# Mutating a minibinder against a PaaI family thioesterase

The site on this bacterial PaaI family thioesterase sets oily side chains among polar and charged ones. Covering the oily groups is favorable, but burying a polar group costs energy unless the binder replaces its hydrogen bonds to water. Every structure and binding verdict here comes from computation, not experiment.

Target: MSSQELPAGAEALAPHQRDFLADILASEFYRWCGVEVLEIGGEESRLRFRPRSEMLAPWGTLNGSLLNALLELPSFLALLPKLEAEEGAVTNDIFIQQLRAVPGDAEVTLRGRLLRRSRSMAWTEAEARVEDRLCATARITKSVVPTPR

Starting binder: DDDDSITEVTVRVDDEDDDDGSMVDVVAWKIRRGNRYFYQVHVQSFGFPDEVVAFAIILATLLVENN

A model of the two together, with the target as the first chain:
Amino acid sequence: MSSQELPAGAEALAPHQRDFLADILASEFYRWCGVEVLEIGGEESRLRFRPRSEMLAPWGTLNGSLLNALLELPSFLALLPKLEAEEGAVTNDIFIQQLRAVPGDAEVTLRGRLLRRSRSMAWTEAEARVEDRLCATARITKSVVPTPR
Amino acid sequence: DDDDSITEVTVRVDDEDDDDGSMVDVVAWKIRRGNRYFYQVHVQSFGFPDEVVAFAIILATLLVENN
Repeated sequence: MSSQELPAGAEALAPHQRDFLADILASEFYRWCGVEVLEIGGEESRLRFRPRSEMLAPWGTLNGSLLNALLELPSFLALLPKLEAEEGAVTNDIFIQQLRAVPGDAEVTLRGRLLRRSRSMAWTEAEARVEDRLCATARITKSVVPTPR
Repeated sequence: DDDDSITEVTVRVDDEDDDDGSMVDVVAWKIRRGNRYFYQVHVQSFGFPDEVVAFAIILATLLVENN
């Protein structure tokens, strides 16, 4: 079994942050979607995935509901390096706009960006692109809460 | 234009055992402009983990697409 390479920037994560990352990526949903984390750090994240046939609408484009659900992940990963060991984050608000359909044979890039973190709140952005074409955007507000971990 | 329209769907998830009002509200819009469709989704959430929020998003999006 080959080992997965760490995302760029993951070496700067604290041990509790690396454990949190591992727990998130063990999610059955994210594993089923086949997302790969490419980069974490600098208040940003970058991921990719390729739709599989099970993930497509009948027309052959990526199911928009799956894309919408996936946009939370880059947002959280942009916040993760700013979380203390006792902290988790849950979603307060999301606003998503789907701007272009994702072709079923395309590689999708997801990017997250932390705009600001206060003591108990974080504001983030996420976007999905196929090459240079912007397909969806999200603005996401998270509450920083005690972790059940 | 006469062909332009907006369809709206709302999904609400409550925890029946939570007196503090845990909830997820999702509103999804299907917006027609000419021959193109655009979708928007807005979520407000309190007290539920992200997995429940993701499920609510998926449900609202599917409902608005089919309406």

Each variant mutates the incumbent, the best binder so far. The first incumbent is the starting design, which has no reliably predicted pose on the target.

## Variant 1: Val43→Phe, Phe48→Arg, Val53→Trp

These positions lie in the binder's third strand, a loop and its helix, respectively, with no established contacts. The variant is a poorer predicted binder and is dropped. It also lacks a reliable pose, leaving no contacts to explain why.

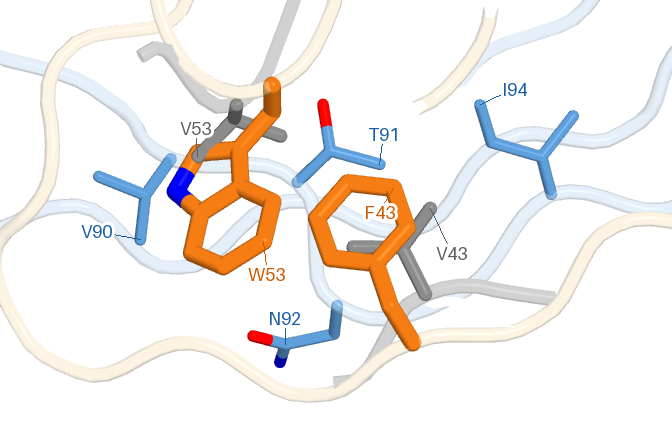
Val43→Phe and Val53→Trp near target Thr91 and Ile94, with the old binder overlaid on the new pose (old side chains gray, new orange, target residues blue). Only one of the repeated predictions is pictured each time, with dashes for its possible hydrogen bonds; the description keeps to bonds found in a majority of the models.

## Variant 2: His42→Asn, Phe48→Tyr, Leu62→Lys

Strand, loop and helix again change together, at residues without known partners. Predicted binding is about the same. Placement remains uncertain, and the starting design stays.

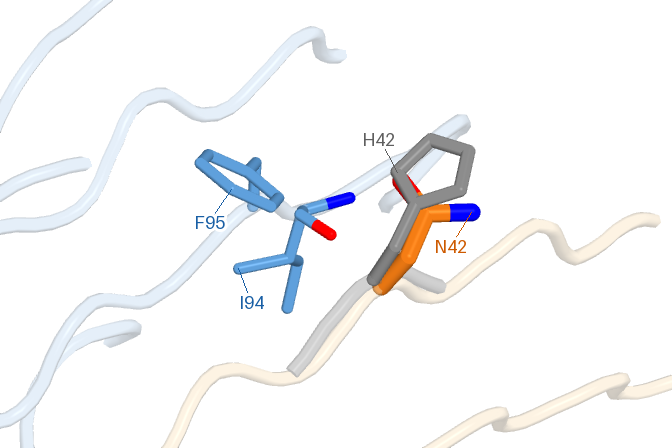
His42→Asn beside target Ile94 and Phe95.

## Variant 3: Tyr39→Met, Thr61→Ser

Strand residue Tyr39 and helix residue Thr61, neither with defined contacts, both shrink. This is a better predicted binder and becomes the incumbent.

A definite pose appears. Met39 packs against target Gln98, and their backbones hydrogen-bond. Ser61 rests on target Ser65 and hydrogen-bonds to Asn68. Slimmer side chains may let strand and helix approach closely, though neither mutation can be credited separately.

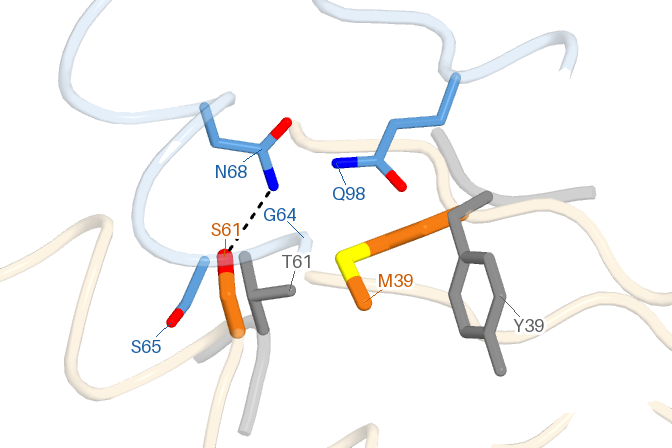
Tyr39→Met and Thr61→Ser with target Gly64, Ser65, Asn68 and Gln98.

## Variant 4: Met39→Tyr, Gln40→Tyr, Val53→Arg

Met39 pairs with target Gln98, Gln40 lies against target Phe95 and hydrogen-bonds to Gln97, and Val53 meets target Thr91. The variant is a far poorer predicted binder, with no dependable pose. Three larger side chains plausibly crowd the interface.

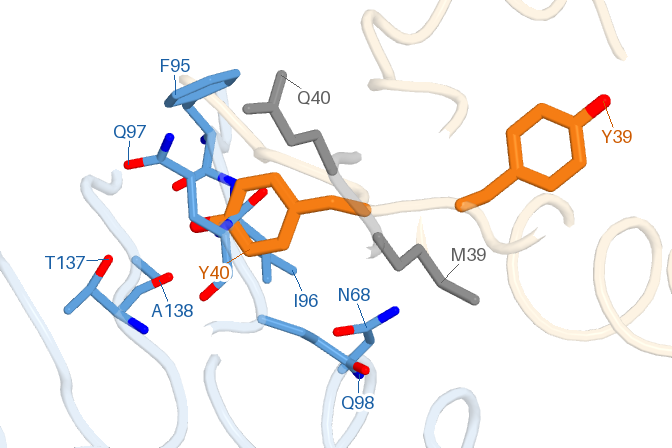
Gln40→Tyr and Met39→Tyr, overlaid on the incumbent's pose, near target Phe95, Gln97 and Gln98.

## Variant 5: Gln40→Ile, Val41→Trp, Glu65→Phe

Gln40 touches target Phe95 and Gln97, Val41 packs and pairs backbones with target Ile96, and the helix's Glu65 grazes target Trp59. A much poorer predicted binder results, and the pose is lost. Isoleucine cannot make glutamine's side-chain hydrogen bond, and tryptophan may force the paired strands apart.

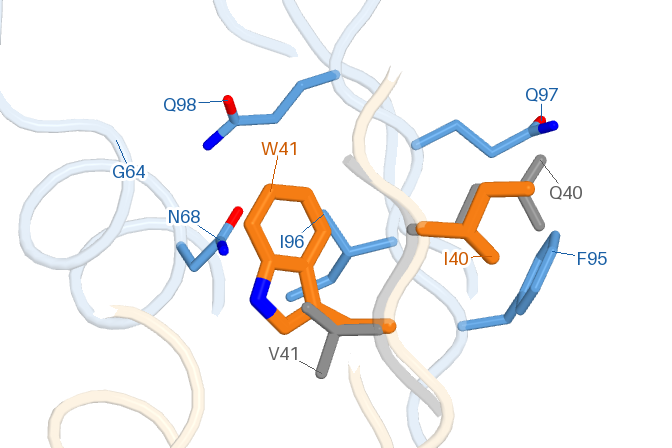
Val41→Trp and Gln40→Ile, overlaid on the incumbent's pose, near target Phe95, Ile96 and Gln97.

## Variant 6: Met39→Tyr, Asp50→Ser

Met39 contacts target Gln98. In the helix, Asp50 forms a salt bridge with target Lys142 and hydrogen-bonds to Thr91, despite the like charge of nearby Glu72. This is a far poorer predicted binder, without a settled pose. Serine cannot form the salt bridge, although tyrosine's return could also be responsible.

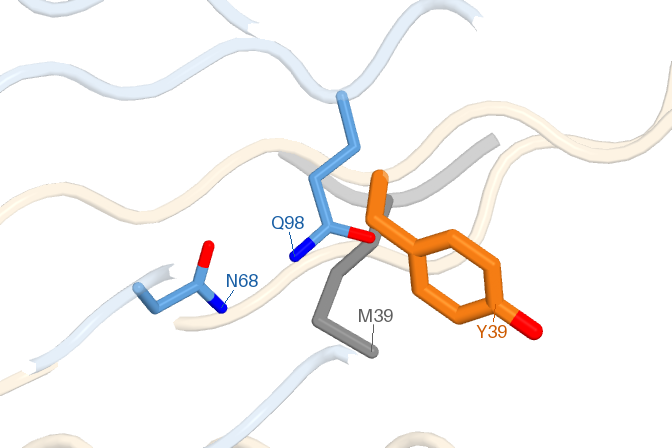
Met39→Tyr near target Asn68 and Gln98.

## Variant 7: Ala54→Val, Glu65→Leu

Both residues belong to the helix: Ala54 skims target Ala69 and Glu72, and Glu65 skims target Trp59. The variant takes over as a better predicted binder.

Val54 now packs against target Phe29 and Ala69, and Leu65 against target Gly64. The added hydrocarbon probably turns glancing contacts into buried surface.

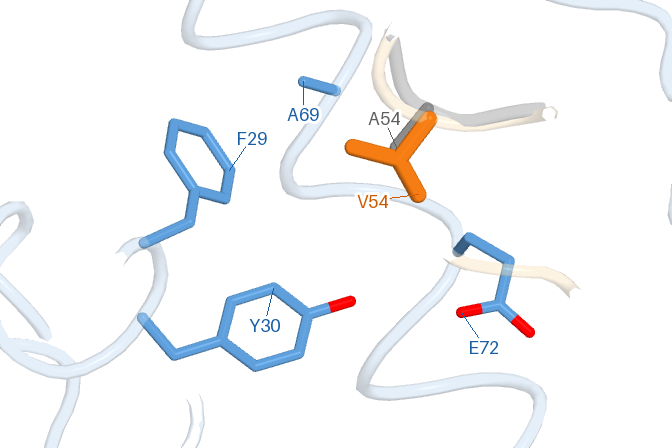
Ala54→Val among target Phe29, Tyr30, Ala69 and Glu72.

## Variant 8: Gln44→Asp, Phe48→Tyr, Leu62→Ser

Gln44 brushes target Asn92 and Asp93, Phe48 brushes target Val90, and Leu62 leans on target Ser65. The result is a poorer predicted binder.

Asp44 and Tyr48 remain marginal, while Ser62 trades packing for a hydrogen bond to target Ser65. That exchange may not pay, and target Asp93 may repel the new carboxylate.

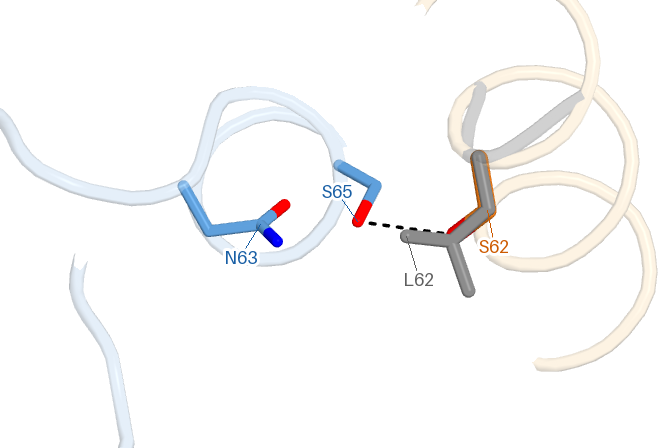
Leu62→Ser beside target Asn63 and Ser65.

## Variant 9: Val41→Met, Asp50→Gln

Val41 pairs with target Ile96, while Asp50 engages target Thr91 and Lys142. This variant is a much poorer predicted binder and cannot be placed reliably. Glutamine lacks the charge for a salt bridge, and methionine lacks valine's strand-favoring branched shape; either could matter.

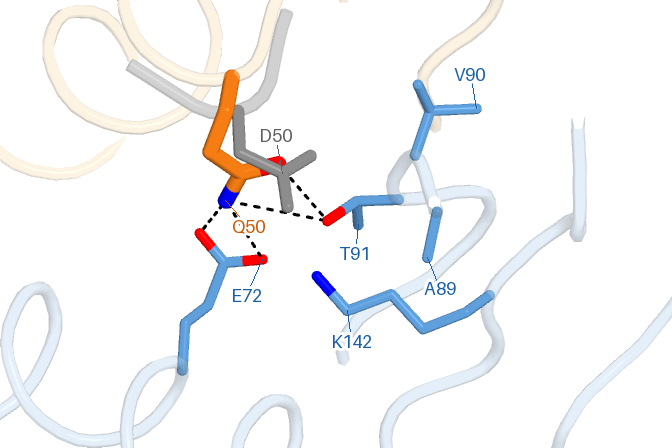
Asp50→Gln near target Glu72, Thr91 and Lys142.

## Variant 10: Met23→Phe, Phe48→Met, Ile58→Phe

Met23, in the second strand, has no lasting target contact. Phe48 grazes target Val90, and the helix's Ile58 packs against target Phe29 and Ala69. A better predicted binder emerges, and all three mutations are kept.

Phe23 and Met48 add no contacts. Phe58 spreads over target Ser65, Leu66 and Ala69, while binder Leu62 loses its packing on target Ser65. The broad ring is the likeliest contributor, though it is not tested alone.

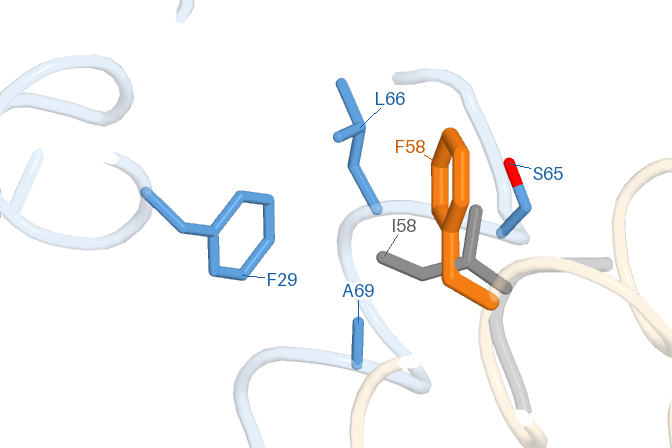
Ile58→Phe with target Phe29, Ser65, Leu66 and Ala69.

## Variant 11: Val43→Phe, Val54→Phe, Leu62→Tyr

Val43 packs and pairs backbones with target Ile94, Val54 sits on target Ala69, and Leu62 just reaches target Ser65. The variant is a far poorer predicted binder, with no credible pose. There is probably too little room for three added rings.

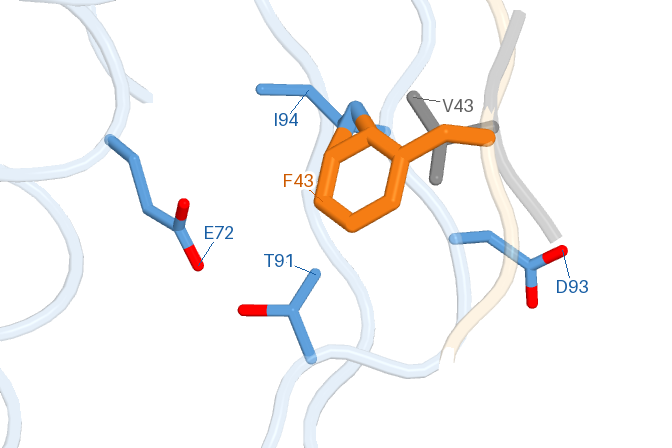
Val43→Phe near target Glu72, Thr91 and Ile94.

## Variant 12: Val41→Pro, Ser45→Val, Ser61→Asn

Val41 and Ser45 make backbone hydrogen bonds to target Ile96 and Asn92, respectively; Ser61 contacts target Ser65 and Asn68. This too is a far poorer predicted binder, and its pose dissolves. Proline has no backbone NH to donate, making disrupted strand pairing a likely cause.

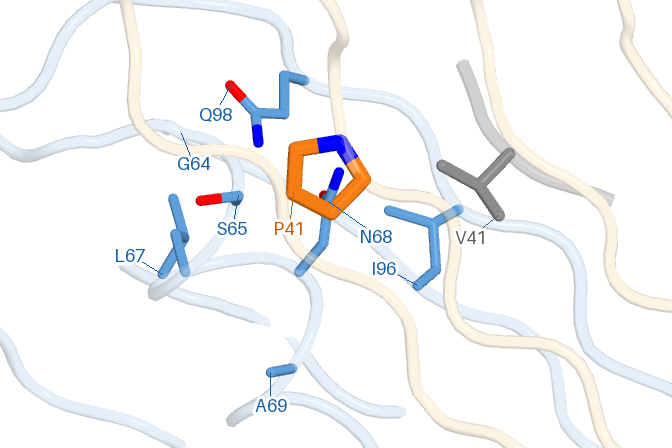
Val41→Pro, overlaid on the incumbent's pose, near target Asn68, Ile96 and Gln98.

## Variant 13: Val41→His, Met48→Leu

Val41 lies against target Ile96, whereas Met48 scarcely reaches target Val90. The changes give a much poorer predicted binder with no reliable placement. Since the loop mutation is conservative and peripheral, suspicion falls on histidine, a polar ring in a snug nonpolar position.

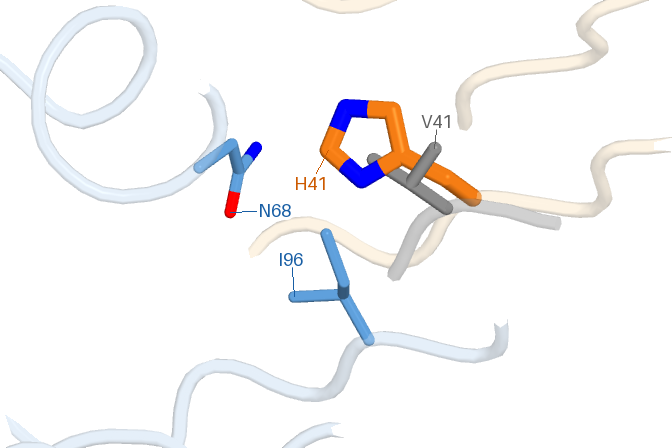
Val41→His, overlaid on the incumbent's pose, beside target Asn68 and Ile96.

## Variant 14: Val43→Ile, Gln44→Lys

Val43 pairs with target Ile94, and Gln44 brushes target Asn92 and Asp93. The variant is a far poorer predicted binder.

Both new residues keep those contacts. Binder Ser45 gains a hydrogen bond to target Asn92, while binder Tyr37 leaves target Trp59. These small shifts do not explain so large a loss.

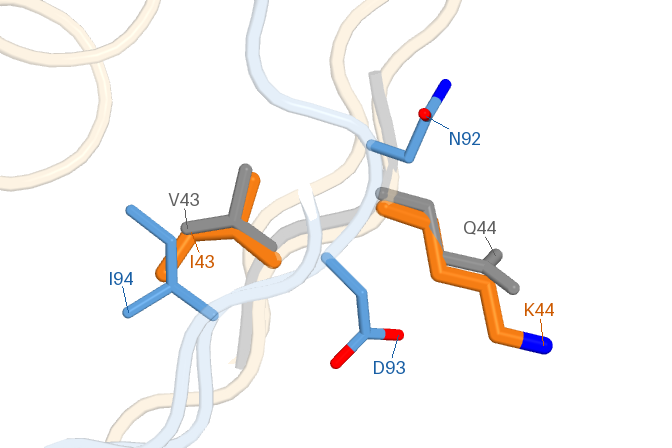
Val43→Ile and Gln44→Lys along target Asn92, Asp93 and Ile94.

## Variant 15: Met39→Tyr, Val54→Ala, Phe58→Ile

Met39 touches target Gly64 and Gln98, Val54 touches target Ala69, and Phe58 covers target Ser65, Leu66 and Ala69. Reverting them yields a far poorer predicted binder without a definite pose. Variant 3 holds a pose with Ala54 and Ile58, so tyrosine's bulk is the leading suspect.

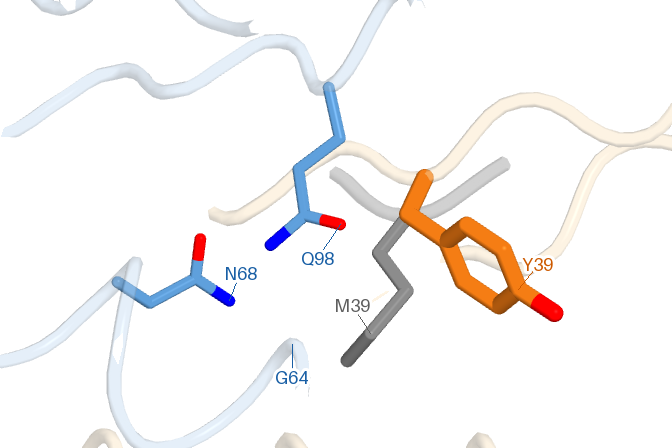
Met39→Tyr near target Gly64, Asn68 and Gln98.

## Variant 16: Phe46→Leu, Val53→Asn

Target Thr91 is grazed by the strand's Phe46 and packed against by the helix's Val53. This is a much poorer predicted binder.

Leu46 loses contact, and Asn53 only skims target Glu72 and Thr91. Binder Tyr37, Met39 and Asp50 also lose contacts with target Trp59, Gly64 and the Thr91 backbone, respectively. Weaker nonpolar packing at one end may loosen the whole interface.

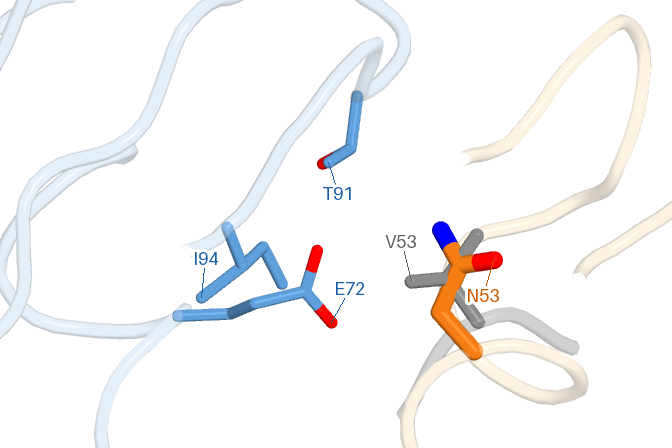
Val53→Asn near target Glu72, Thr91 and Ile94.

## Variant 17: Val27→Thr, Gln44→Arg, Phe46→Met

Val27, in the second strand, makes no steady contact. Gln44 brushes target Asn92 and Asp93, and Phe46 brushes target Thr91. The variant is a better predicted binder and replaces the incumbent.

Thr27 stays clear, Arg44 remains marginal, and Met46 lightly touches target Thr91 and Asn92. Binder Ser45 gains a hydrogen bond to target Asn92, while binder Gln40 loses its bond to target Gln97. The contacts leave the gain unexplained: the much poorer variant 14 has both a positive charge at 44 and the same new bond.

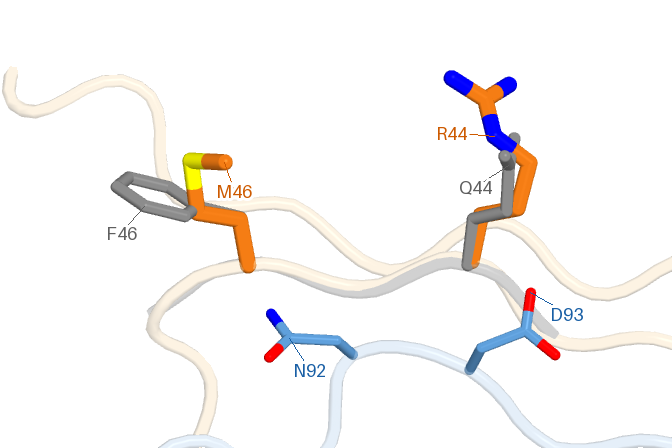
Gln44→Arg and Phe46→Met beside target Asn92 and Asp93.

## The combined mutations

The best design carries the mutations of variants 3, 7, 10 and 17. It is a far better predicted binder than the start, with a confidently modelled interface.

Final binder: DDDDSITEVTVRVDDEDDDDGSFVDVTAWKIRRGNRYFMQVHVRSMGMPDEVVVFAIFLASLLVLNN

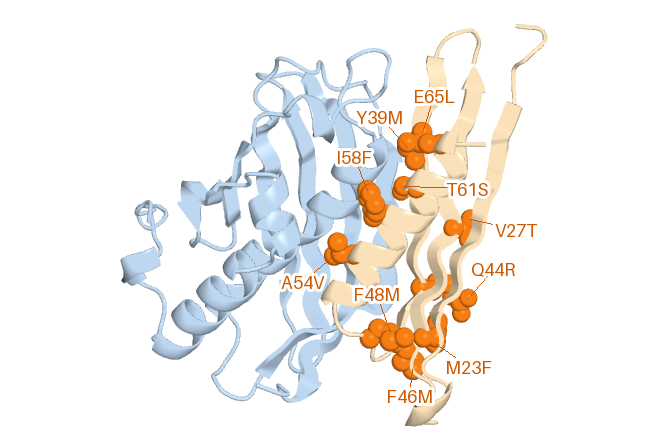
The final complex, with the target pale blue, the binder pale orange and side chains that differ from the start as orange spheres.

## What the target asks of a binder

The predictions favor a strand that pairs with the target's own: binder Met39, Val41, Val43 and Ser45 bond backbone to backbone with target Gln98, Ile96, Ile94 and Asn92. Flexible methionine suits position 39, and compact valines suit 41 and 43. Binder Tyr37 and Phe38 add packing on target Trp59 and Leu99, and binder His42 hydrogen-bonds to target Asp93.

On the adjoining helix, they favor aspartate at 50 for target Lys142 and Thr91, valine at 53 against Thr91, and valine at 54 against Phe29 and Ala69. An aromatic ring at 58 covers target Ser65, Leu66 and Ala69, while a small hydroxyl at 61 reaches Asn68.

Because mutations arrive in groups, each preference is an inference. With that caution, the predictions argue against tyrosine at 39, replacing either paired valine, removing the charge at 50, and bulky or polar residues at 53.